# Side-chain replacements in a minibinder against a Clostridium nucleotide pyrophosphohydrolase

The surface covered by the binder on this Clostridium nucleotide pyrophosphohydrolase was almost entirely helical, with acidic side chains set among aliphatic and aromatic patches. The 64-residue minibinder lay across it with three helices and the loop joining the second to the third. All structures and binding outcomes described here were computed, and none has been tested by experiment.

Target sequence: MEQKLEALETAKNYIDNLKEGIDNIYNYISEGKENIALSLIPDFAEGIEWLSQILVLTKDVHKKDLNMDKLNDILNEVVEAIENEDYILVGDLFKYEIYETLDELQQNI

Starting binder sequence: PSDAERRGERARRYARAMVAGDRELTEEFVGAGARPREDDGLTLEDRREIARDALERLIAFLSQ

Here is the predicted structure of the unmutated complex.
Amino acid sequence: MEQKLEALETAKNYIDNLKEGIDNIYNYISEGKENIALSLIPDFAEGIEWLSQILVLTKDVHKKDLNMDKLNDILNEVVEAIENEDYILVGDLFKYEIYETLDELQQNI
Amino acid sequence: PSDAERRGERARRYARAMVAGDRELTEEFVGAGARPREDDGLTLEDRREIARDALERLIAFLSQ
């Protein structure tokens, strides 16, 4: 029980690290360094999966019904933007849609 | 296994260790910031494919 509450608090704080990752991705794209920005996305995805798994494993102590549909919709838009080589859109999706989705999650846990 | 699969297995391992109270492994994962990867000879096209695969794996995971 106490370990799960500590894990949840650490996961909540980890969202700040994810926000920093978003800022880095956005800033590299704004600098025309999309090769570097793309290299950060796998680490970001791993962090989201880790966060999601922590929230599943601590469900008995927070009882939140996490709505990942919004995040999934945005992630699908990112995949399409990458395929279209529209890196400005990739950066905007991270900074203005994923960022805010994570901020909402952070406030609710 | 693909890069995305290795990362997913790692993320789940770290999550389980954290809930179990393994603070060393937790600090290792949390302390890994978003750092640029060293140039490994990958083209921009390679990086698009790797990023897409990672995101598609995450999307599938979140849909479960």

In the starting complex, binder helices 1 and 2 gathered around target W50 and the acidic residues E46 and E49, while helix 3 ran along a largely nonpolar strip that included target I41, L75 and V79. Each mutant was made from, and compared with, the best design up to that point, called the template.

## A34I

A34I greatly improved predicted affinity for the target. In the binder's loop, alanine had only grazed target G21, N24 and L40. Isoleucine packed against target L18, G21, D43 and F44 and made a backbone hydrogen bond to N24. Further along the binder, L42 and R47 gained hydrogen bonds to target N35, and L44 reached target Y87. The branched hydrocarbon probably filled a hollow beside the glycine and steadied the loop. This mutant became the template.

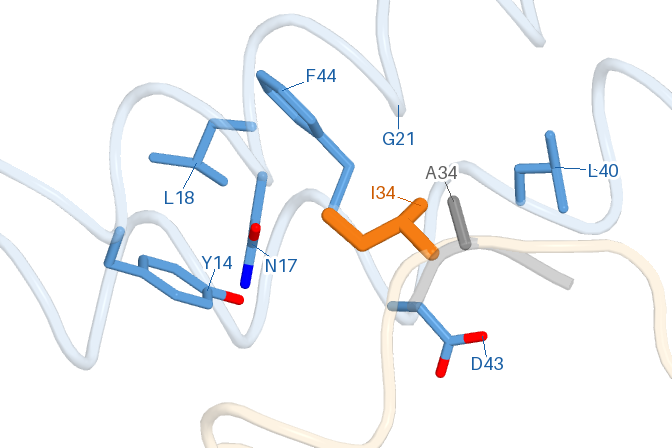
A34I, with the old side chain in gray, the new one in orange, and target residues including L18, G21, D43 and F44 in blue. Throughout, dashed lines are the polar contacts of just the one model drawn; only those that persist from model to model count as bonds in the text.

## R7T

The model estimated that R7T diminished binding. On helix 1, arginine had lain against target P42 and E46 and formed salt bridges with D43 and E46, whereas threonine merely brushed target E49. A short, β-branched residue probably could not reach the surface around P42, and threonine is also less favorable in a helix. This mutant alone could not separate those effects from the loss of charge. The template kept R7.

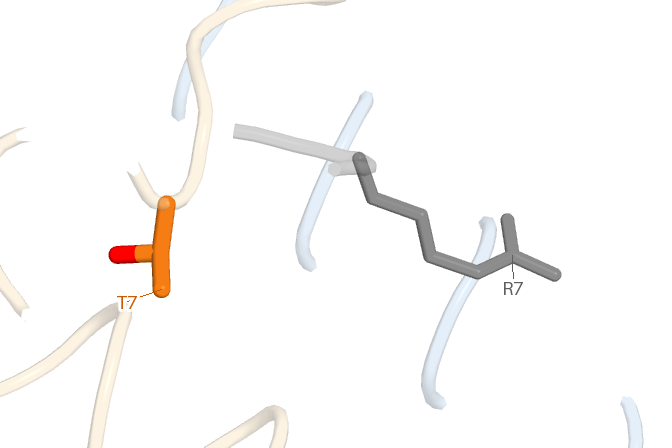
R7T, with the old binder laid onto the new pose and no target residue near enough to be drawn.

## R47K

Put simply, the R47K mutant was predicted to stick about as tightly as before. Lysine on helix 3 preserved the hydrogen bond to target N35 and the packing against L38 and S39, although it no longer packed against N35, and binder R12 drew away from target Q53. Either long, basic side chain seemed able to serve here, and the replacement was not carried forward.

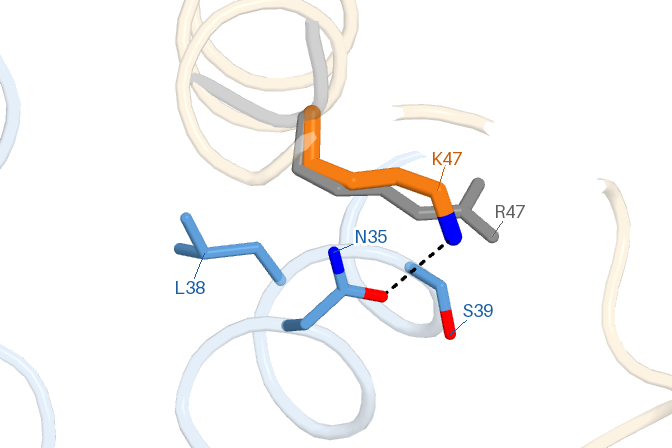
R47K beside target N35, L38 and S39.

## R12K

Against the template, R12K roughly tied on computed affinity. Arginine on helix 1 had formed a salt bridge with target E49 and rested on Q53. Lysine retained only the Q53 contact, and binder F61 also came to lie against that glutamine. The salt bridge therefore appeared dispensable, perhaps because exposed ion pairs compete with water. The template was unchanged.

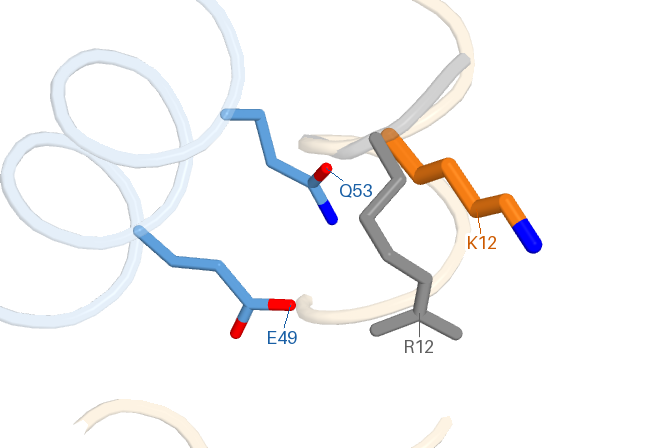
R12K with target E49 and Q53.

## A51Y

With A51Y, the binder was expected to bind far less avidly. Alanine on helix 3 had sat against target I41. Tyrosine contacted target L38, S39, I41 and P42 and hydrogen-bonded to the backbone of S39, but binder R47 lost its packing against L38 and S39, and binder R48 lost its hydrogen bond to target Y87. The ring apparently made its contacts by displacing its neighbors at a closely fitted part of the interface. Alanine was retained.

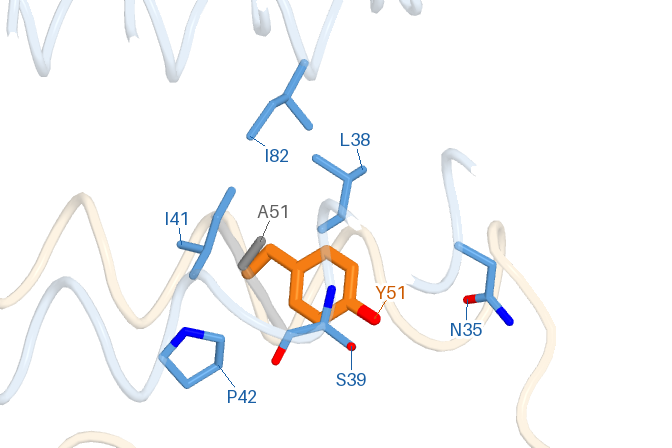
A51Y among target L38, S39, I41 and P42.

## A15L

A15L weakened predicted affinity. Alanine on helix 1 had packed against target Q53 and I54, and leucine extended this to L57. Along the same binder helix, however, A11 parted from target W50, R12 from target Q53 and V19 from target K4. The larger side chain may have acted as a wedge between the helix and the surface, and it was not kept.

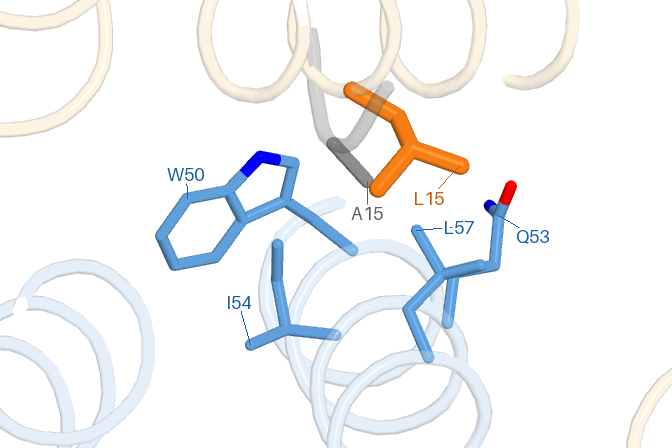
A15L facing target W50, Q53, I54 and L57.

## A15N

By the model's estimate, A15N also reduced binding. Asparagine kept the contacts with target Q53 and I54, added packing against W50, and hydrogen-bonded to W50 and Q53. Yet binder A11, R12 and V19 lost the same contacts as with leucine. That polar and nonpolar replacements caused the same disturbance suggested that size was the difficulty. The template kept A15.

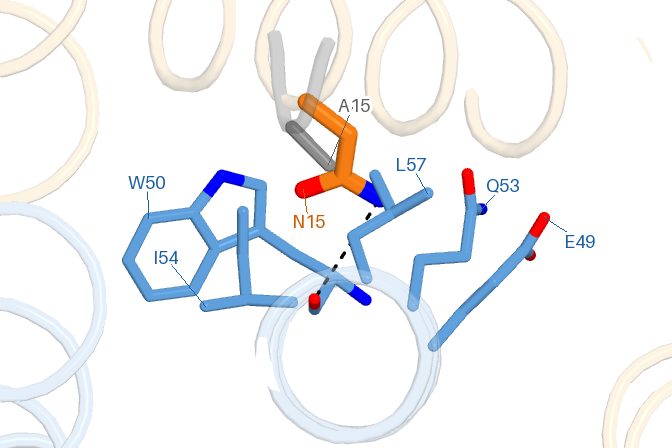
A15N with target E49, W50, Q53, I54 and L57.

## I34Y

I34Y made the modelled binder stick less tightly. Tyrosine preserved the contacts of isoleucine, reached target Y14 and N17, and hydrogen-bonded to Y14. Elsewhere, binder P36 left target L40, binder L42 lost its backbone hydrogen bond to target N35, and binder L44 left target Y87. The site seemed to admit the long ring only at the expense of the rest of the loop, so isoleucine stayed.

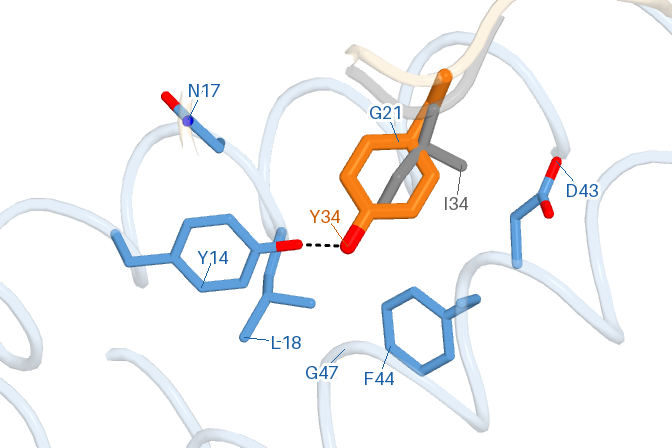
I34Y among target Y14, N17, L18, G21, D43 and F44.

## E56L

E56L finished about level with the template on predicted affinity. Glutamate on helix 3 had touched target V79 while lying near the like charge of target E83. Leucine kept the V79 contact and removed the charge. Any repulsion had presumably been weak or screened by solvent, and the replacement was not adopted.

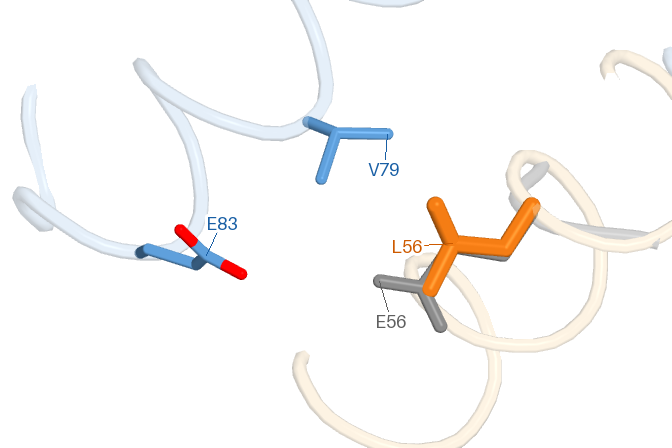
E56L next to target V79 and E83.

## R57H

With R57H, the binder was predicted to bind more avidly. The salt bridge from this helix 3 position to target E49 gave way to a hydrogen bond with the same residue. The contacts alone did not explain the gain, although a shorter side chain may lose less freedom on binding, and binder R12 already supplied E49 with a countercharge. The template now carried A34I/R57H.

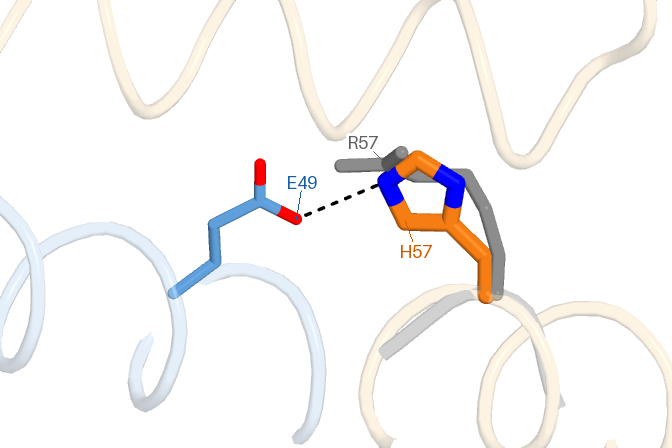
R57H opposite target E49.

## L44F

L44F left predicted affinity essentially as it was. Near the start of helix 3, phenylalanine kept the contacts of leucine with target E34, N35 and Y87 and added L38. Binder R35 gained a salt bridge with target E20, and binder R48 a hydrogen bond to the backbone of target I82. Around target N35, binder L42 lost its hydrogen bond, while binder R47 lost its packing and switched its hydrogen bond to the backbone. These changes may have cancelled out, and L44 remained.

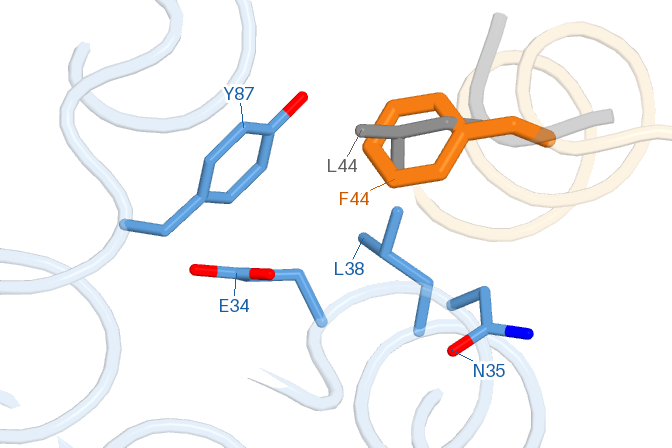
L44F with target E34, N35, L38 and Y87.

## I59V

The model indicated no appreciable change in binding for I59V. On helix 3, valine still lay against target L75 and N76, but it gave up the packing and backbone hydrogen bond that isoleucine had made with N72. Those contacts seemed to contribute little from this position. The template kept I59.

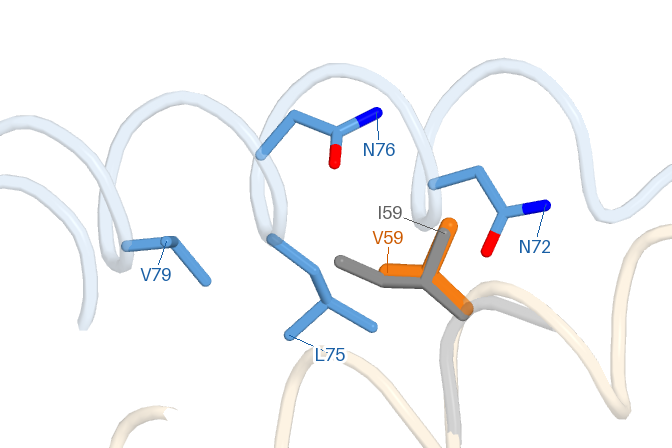
I59V near target N72, L75, N76 and V79.

## I34A

In short, I34A was predicted to make the binder stick far less tightly. Returning to alanine removed the packing against target L18, G21, D43 and F44 and the hydrogen bond to N24, leaving only glancing contact with E20 and N24. Binder V30 also lost its hold on target Y14 and N17, as did binder L42 on target N35. This supported the view that isoleucine anchored the surrounding segment, and it was retained.

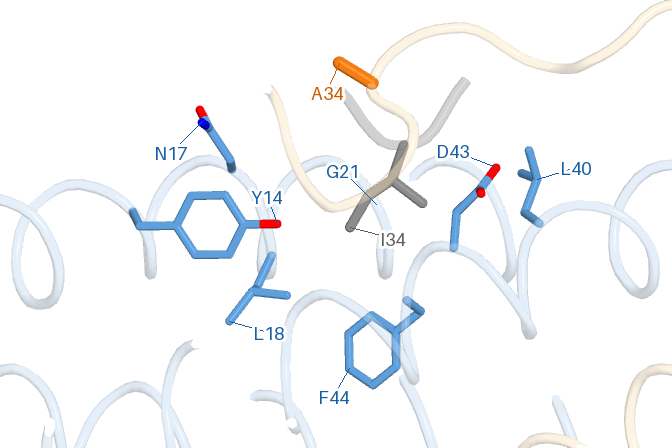
I34A with target residues including L18, G21, D43 and F44.

## A51W

Against the template, A51W lost on computed affinity. Tryptophan kept the contact of alanine with target I41 and extended to V79 and I82. In exchange, binder L44 separated from target Y87, R47 from target L38 and R48 from target I82. Like tyrosine, it seemed to crowd the start of helix 3, and its different direction may explain why the larger ring cost less. Alanine again stayed.

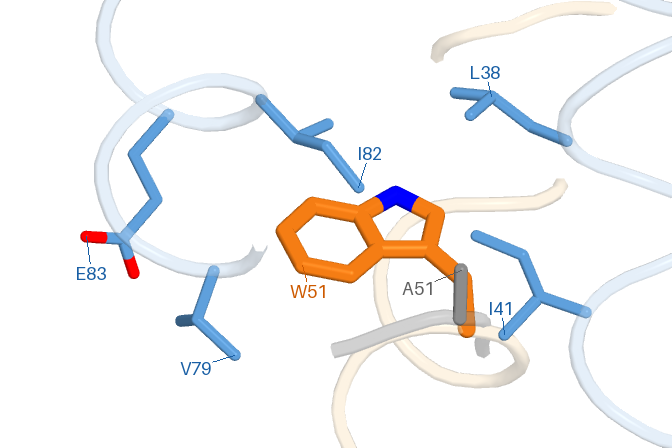
A51W among target L38, I41, V79, I82 and E83.

## M18A

With M18A, more avid binding was predicted. Methionine on helix 1 had packed against target A7, T10, W50 and I54, whereas alanine only skimmed Q3, A7, W50 and I54. Binder R10 gained packing against target E46, and binder I34 lost its contact with target D43. These contacts offered no clear explanation, though removing a long, flexible side chain may have let the helix settle with less strain. The template became M18A/A34I/R57H.

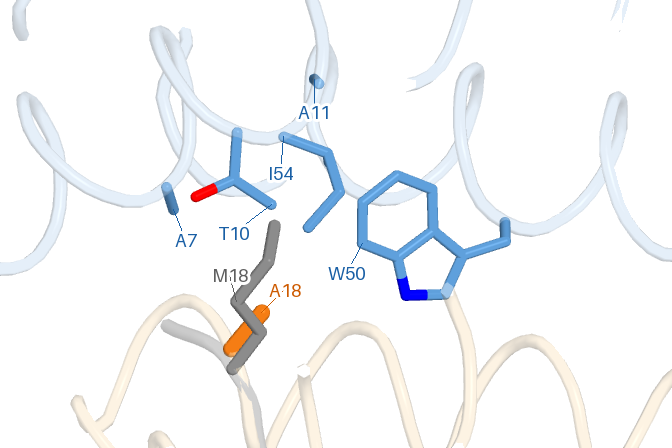
M18A facing target A7, T10, A11, W50 and I54.

## R52V

R52V had little effect on predicted affinity. Arginine on helix 3 had leaned on target V79 and E83 without a salt bridge, and valine lay against V79 and I82 instead, while binder R10 lost its packing against target E46. Modest nonpolar contact appeared sufficient here. The replacement was not carried forward.

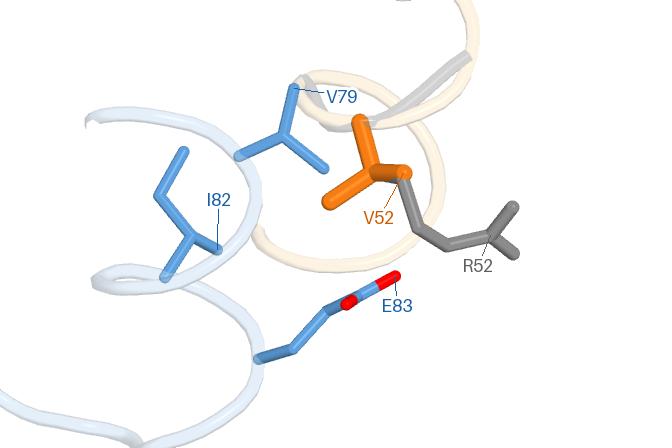
R52V beside target V79, I82 and E83.

## R7L

The model estimated that R7L left binding about the same. Leucine gave up the salt bridges with target D43 and E46 and the packing against E46, but remained on P42, and binder R12 gained packing against target E49. Comparison with threonine, although made on an earlier template, suggested that reaching P42 or favoring the helix mattered more than charge. R7 was kept.

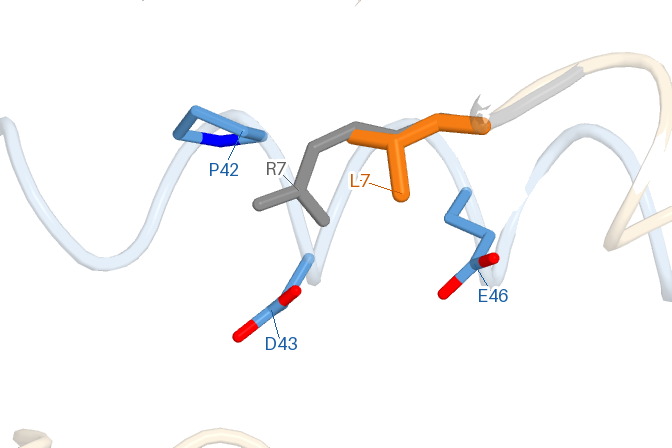
R7L with target P42, D43 and E46.

## F61S

The F61S mutant was expected to stick much as the template did. Near the end of helix 3, phenylalanine had rested on target E49, and serine hydrogen-bonded to it instead. Binder H57 lost its own hydrogen bond to E49, binder A11 left target E46, and binder E56 regained target V79. The aromatic ring thus seemed unnecessary, but the template was left unchanged.

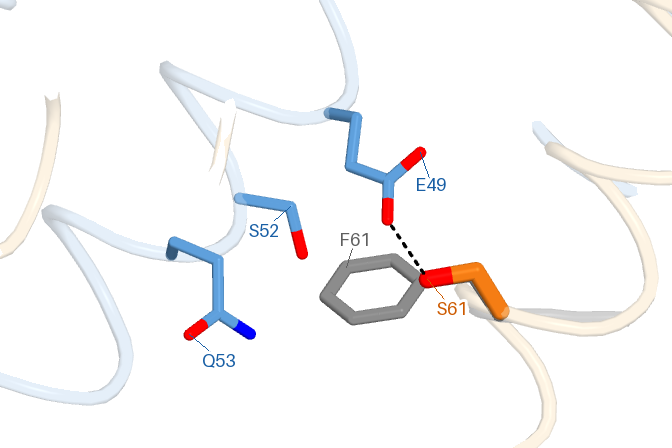
F61S near target E49, S52 and Q53.

## M18A/A34I/R57H and the requirements of the surface

The best design overall was M18A/A34I/R57H. It ranked far above the starting binder in predicted binding, and its interface was modelled with confidence.

Final binder sequence: PSDAERRGERARRYARAAVAGDRELTEEFVGAGIRPREDDGLTLEDRREIARDALEHLIAFLSQ

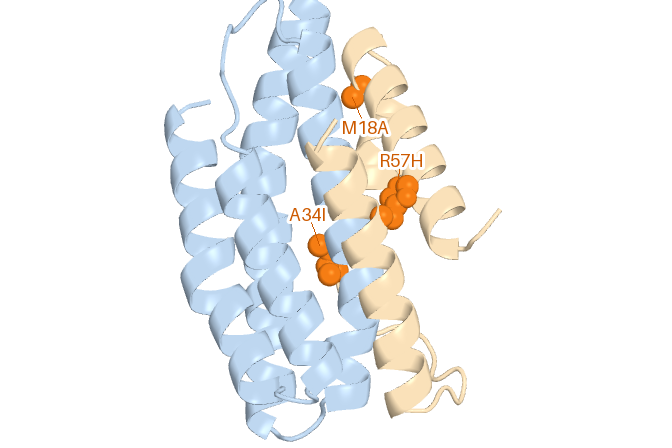
The whole final complex, with the target in pale blue, the binder in pale orange and the side chains of M18A/A34I/R57H as orange spheres.

The predictions most strongly favored a medium-sized, branched hydrophobic residue at binder position 34, seated against target L18, G21 and F44. Isoleucine outperformed tyrosine there, and alanine by a wide margin. They also favored histidine over arginine at position 57, facing target E49, and alanine over methionine at position 18. Position 7 was served by arginine or leucine, both of which reached target P42, and less well by threonine.

Binder F29 and V30 covered target Y14 and W50, and binder L55 and L58 lined the nonpolar strip, but these positions were never varied, so their importance could only be inferred. Positions 12, 44, 47, 52, 56, 59 and 61 each tolerated the replacement tried without a clear gain.

The predictions argued against enlarging the alanines at binder positions 15 and 51, where the helices appeared to approach the target closely. Every larger residue tried there made new contacts while its neighbors lost theirs. Overall, the modelled surface favored a binder that filled the hollow beneath its loop and kept small side chains where helix met helix.